The starting design is a nanobody (VHH) of 112 residues, modelled against the CRISPR-associated endoribonuclease Cas2 from a Saprospiraceae bacterium. Every structure and every effect on binding described here is computed, not measured.

Target sequence: MYYLIAYDISNDKTRRLAVKLCKKAGLTRVQRSLFMGAAPVPKIQDIRNELSPLLDPKTDSLTIQPLDKAAYQRLSFTGKKWSKKDIAREHDIIFI

Starting design: EVQLVESGGGLVQAGGSLRLSCVASGIIVEEAALAWYRQPPGNERDWVATIFRGDTDYADSVKGRFTVSRDNAKNTLYLQMNSLEPEDTATYYCWDEKNNIWGQGTLVTVSS

Numbering is sequential along each chain. The binder's CDR2 sets T50 against target M1 and V41, and F52 against target M1, P66 and L67, while its D55 touches target D68 and hydrogen-bonds to the K69 backbone. A33 of CDR1 meets target P66, and framework W47 covers target V41 and P42. In CDR3, W95 rests on target Q45, E97 hydrogen-bonds to target Y3 and, through its backbone, to R48, and N100 contacts target Q45 and R48.

## Variant 1

F52I with E97Q gives a large predicted loss relative to the starting design. The variant cannot be placed reliably on the target, so its contacts are unknown. Removing either the F52 ring or the charge of E97, a partner of target Y3, could be responsible.

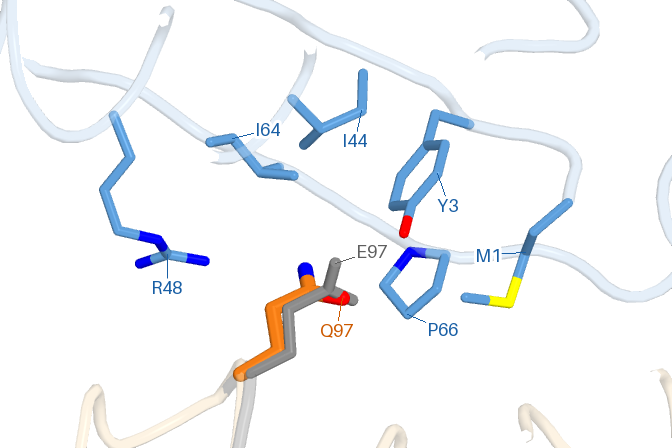
E97Q, overlaid on the earlier pose near target Y3, R48 and P66, with the old side chain gray, the new one orange and target residues blue. Only one of the repeated predictions is pictured each time, with dashes for its possible hydrogen bonds; the text goes by what most predictions agree on, which may be fewer bonds.

## Variant 2

With E30S and A33L, predicted affinity increases. Leucine keeps alanine's contact with target P66 and also reaches Y3, which binder E97 releases, and binder D55 gains target M1. Position 30 makes no steady contact in either form, so better hydrophobic filling by L33 is the likelier cause. Both substitutions are carried forward.

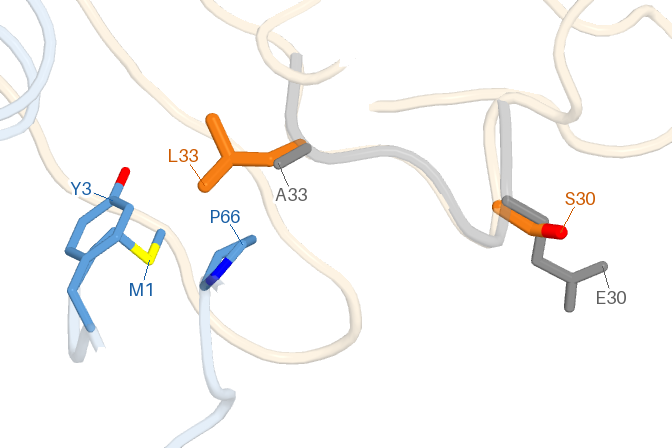
A33L and E30S, with target M1, Y3 and P66.

## Variant 3

L33I and D55E are predicted to be very harmful compared with the best design so far. No dependable arrangement of the complex emerges. Isoleucine branches closer to the backbone than leucine and may fit target Y3 and P66 poorly, but its effect is not separated from that of the longer acid at 55.

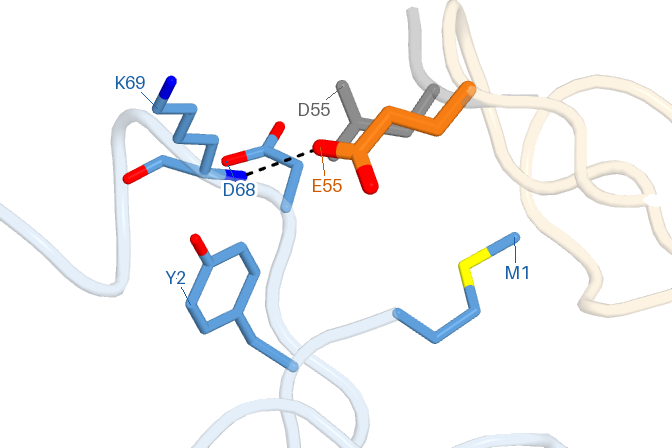
D55E, with target M1, D68 and K69.

## Variant 4

A32S, E97F and K98Q bring a large predicted gain. F97 retains the backbone hydrogen bond to target R48 and adds side-chain contacts with I44, R48, I64 and P66, although binder T50 loses target V41. Position 32 still has no steady contact, and 98 only grazes target R48. The gain probably comes from offering a mostly nonpolar patch an aromatic ring in place of a carboxylate, which is costly to bury. This variant becomes the best design so far.

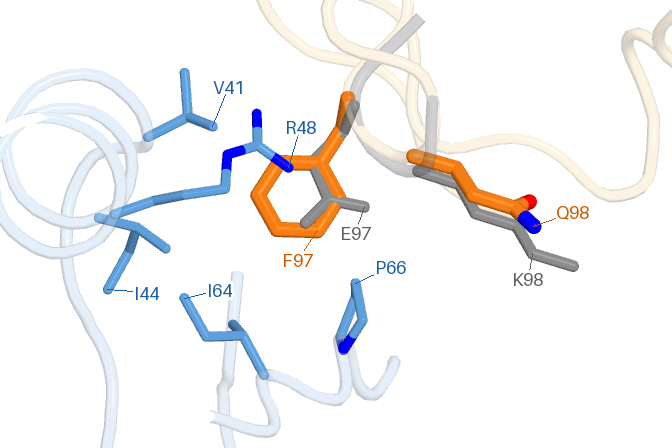
E97F and K98Q, with target I44, R48, I64 and P66.

## Variant 5

Predicted affinity decreases with D55Y and D57T. Tyrosine keeps the hydrogen bond to the target K69 backbone and lies against D68 and K69, but gives up M1, which binder L33 now touches. T57 loses light contacts with target M1 and P40. A looser hold of CDR2 on target M1 may explain the decrease.

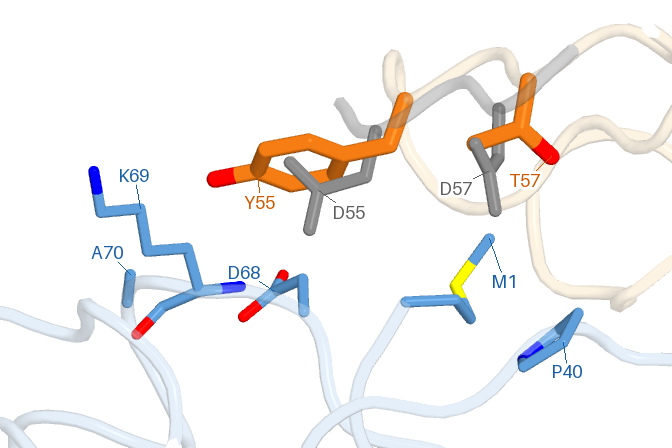
D55Y and D57T, with target M1, P40, D68 and K69.

## Variant 6

D57E, F97L and N99H leave predicted affinity about the same and are not kept. L97 retains target P66 and the backbone bond to R48, but no longer fills the space by I44 and I64. New hydrogen bonds may compensate, from binder E57 to the target M1 backbone and from binder N100 to target R48. Position 99 stays out of steady contact.

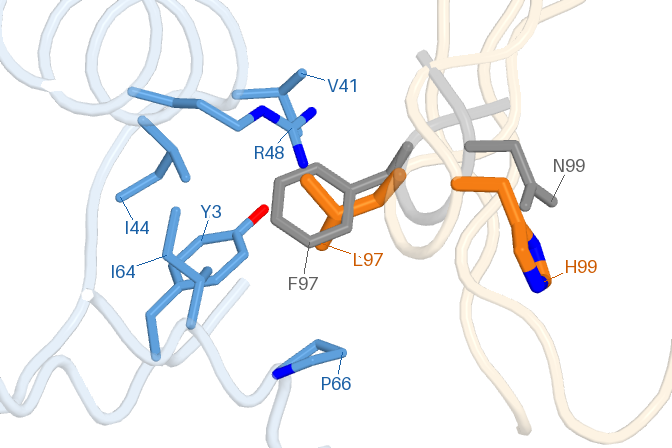
F97L and N99H, with target I44, R48, I64 and P66.

## Variant 7

Together, T50N, F52N and F97R cause a large predicted loss. The binder's placement becomes uncertain, leaving no contacts to compare. Polar and charged groups replace both phenylalanines that meet target P66, which plausibly leaves the surrounding nonpolar surface without suitable partners.

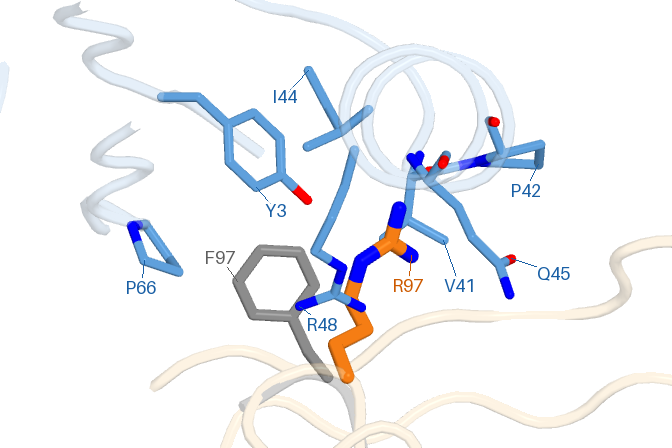
F97R, overlaid on the earlier pose near target I44, R48 and P66.

## Variant 8

The pair L33F and I51L is predicted to be harmful. F33 adds target M1 and V41 to Y3 and P66, while L51 loses a marginal contact with target M1 and binder R53 leaves target D68. The ring may be too bulky to fit without disturbing CDR2, so touching more residues need not help.

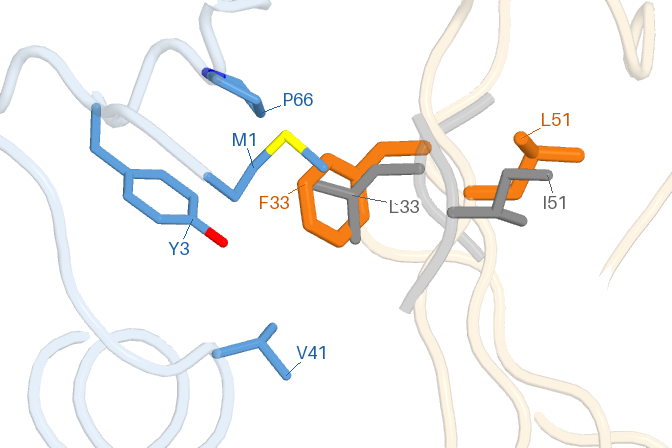
L33F and I51L, with target M1, Y3, V41 and P66.

## Variant 9

With L33D, T50I and F52Y, predicted affinity decreases sharply. D33 loses target Y3 and scarcely reaches P66. Y52 hydrogen-bonds to target Y3 but abandons P66 and L67, and I50 trades target M1 for V41. The new hydrogen bond apparently cannot repay the lost hydrophobic cover.

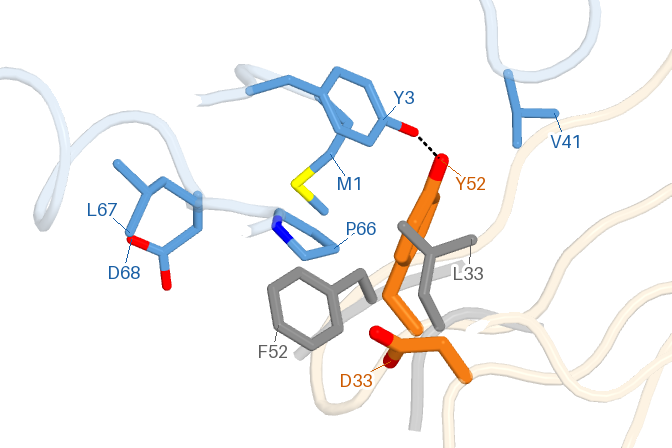
F52Y and L33D, with target M1, Y3, P66 and L67.

## Variant 10

E31T, R53Y and T56R are predicted to be harmless but offer no clear gain, and are not kept. Y53 rests against target D68 as arginine does, position 31 still lacks a steady contact, and 56 only brushes target M1. These peripheral positions seem tolerant of quite different side chains.

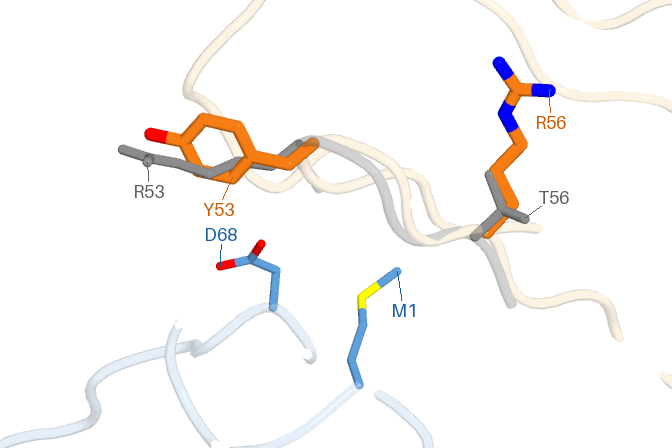
R53Y and T56R, with target M1 and D68.

## Variant 11

Combining L33I, D55T and D57G produces a large predicted loss. I33 exchanges target Y3 for M1, and T55 loses target M1, D68 and the K69 hydrogen bond. G57 makes no steady contact. Binder W47 and F52 also lose target V41 and P66, respectively, suggesting that the disturbance spreads across the interface.

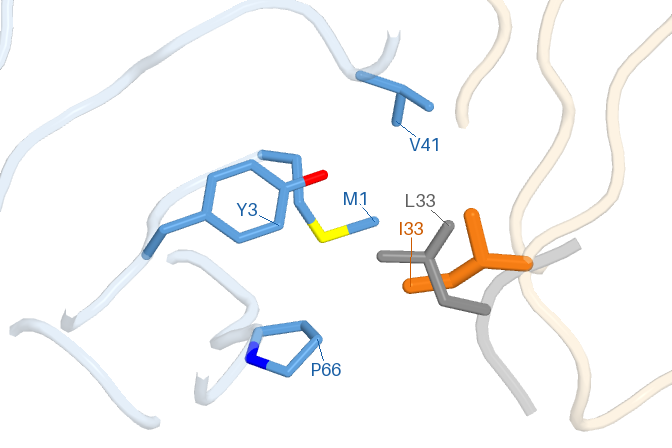
L33I, with target M1, Y3, V41 and P66.

## Variant 12

A35S, I51T and F52V are predicted to be strongly harmful. Valine keeps target M1 but not P66 or L67, whereas S35 and T51 only skim the target. The shorter side chain at 52 is the likeliest cause, and a new hydrogen bond from binder D57 to the target M1 backbone does not offset the loss.

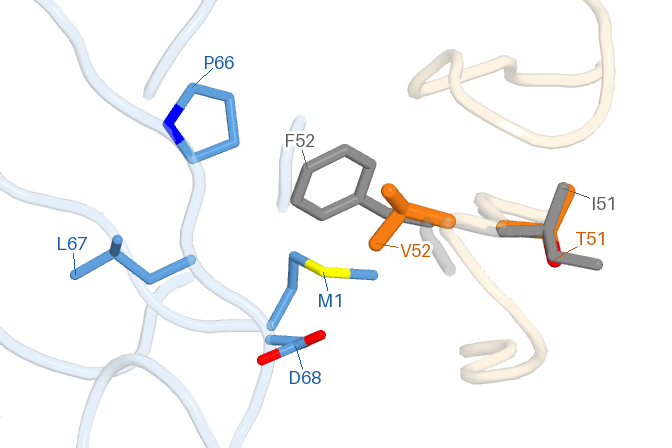
F52V and I51T, with target M1, P66 and L67.

## Variant 13

T50W with D57V greatly decreases predicted affinity. W50 touches target V41 as well as M1, and binder F97 gains target Y3. However, binder L33, W47 and R53 lose target Y3, V41 and D68, respectively, and V57 has no steady contact. The large indole probably displaces its neighbours.

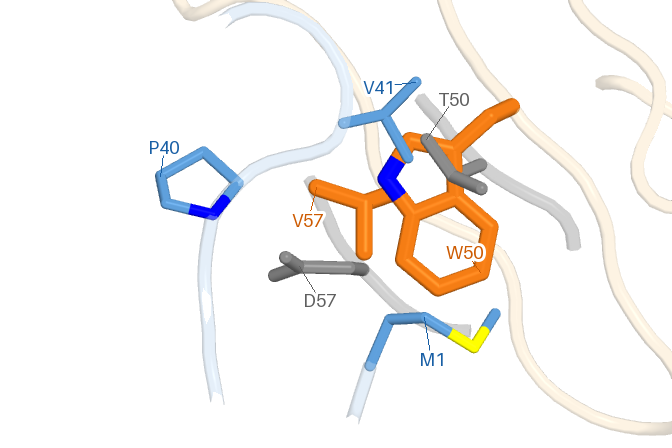
T50W and D57V, with target M1, P40 and V41.

## Variant 14

For F52I, W95H and F97E, the predicted loss is large. The modelled complex is too uncertain to interpret. Three hydrophobic side chains become smaller or more polar, including W95, which lies on target V41 and Q45 in the best design so far, and their effects cannot be separated.

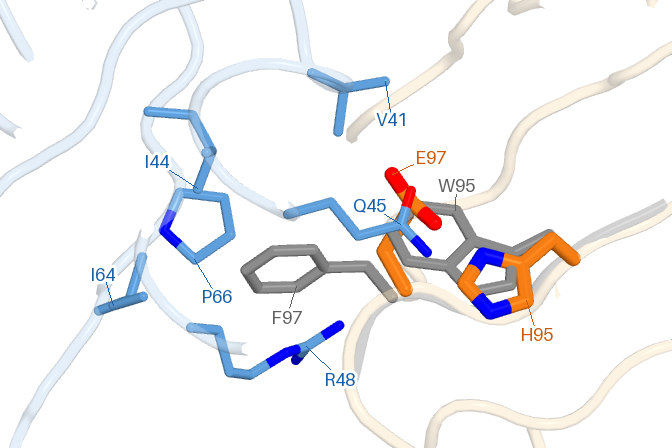
F97E and W95H, overlaid on the earlier pose near target V41, I44, Q45 and R48.

## Variant 15

Introducing F52E and F97H makes predicted affinity decrease steeply. Again the binder finds no well-defined position. Glutamate would bring a charge to nonpolar target M1, P66 and L67, and histidine, though aromatic, may be too polar for target I44 and I64.

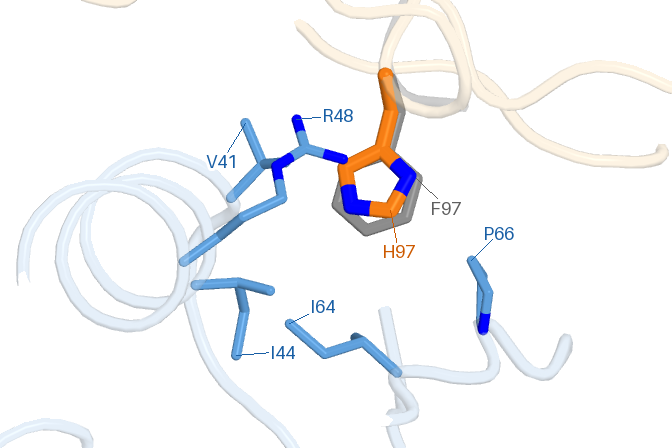
F97H, overlaid on the earlier pose near target I44, R48, I64 and P66.

## Variant 16

R53N and D55E have little net effect on predicted affinity and are not kept. N53 adds a hydrogen bond to target D68. E55 preserves the bond to the target K69 backbone but puts its negative charge near D68, so the effects may cancel. Tolerance of D55E here points tentatively to L33I as the problem in variant 3.

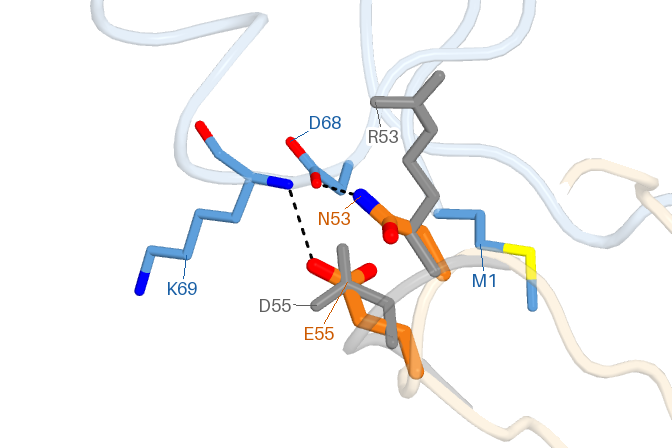
D55E and R53N, with target M1, D68 and K69.

## The final design

The best design overall is variant 4, which carries E30S, A32S, A33L, E97F and K98Q. It shows a large predicted gain over the start, and its interface is modelled with confidence.

Final sequence: EVQLVESGGGLVQAGGSLRLSCVASGIIVSESLLAWYRQPPGNERDWVATIFRGDTDYADSVKGRFTVSRDNAKNTLYLQMNSLEPEDTATYYCWDFQNNIWGQGTLVTVSS

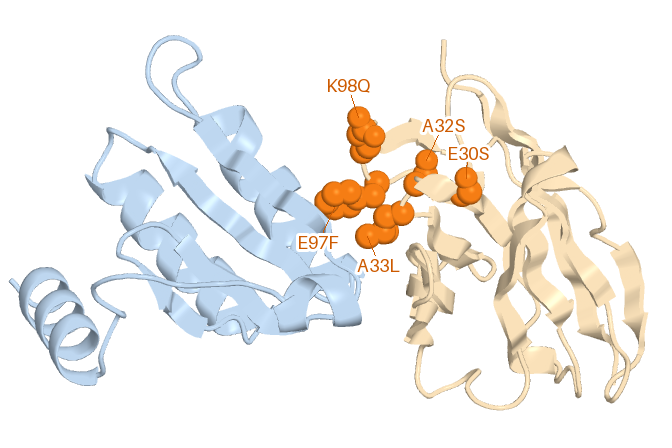
The final complex, with the target pale blue, the binder pale orange and side chains that differ from the start as orange spheres.

## What the target favors

The predictions favor a hydrophobic cluster around target P66, formed by binder positions 33, 52 and 97. Leucine fares best at 33, where it also reaches target Y3. Phenylalanine at 52 spans target M1, P66 and L67, and every variant replacing it shows a large predicted loss, though always alongside other substitutions. Phenylalanine at 97 extends the cluster to target I44, R48 and I64, and leucine may serve when new hydrogen bonds accompany it.

Around this core, the favored design keeps binder W47 and W95 on the target helix bearing V41, a small threonine at 50, and an acidic residue at 55 bonded to the target K69 backbone. Peripheral binder positions such as 31, 53 and 56 appear more permissive. With the caution that substitutions come in groups, the predictions argue against polar or charged residues in the cluster, isoleucine or a bulky ring at 33, a shorter side chain at 52, and a large one at 50.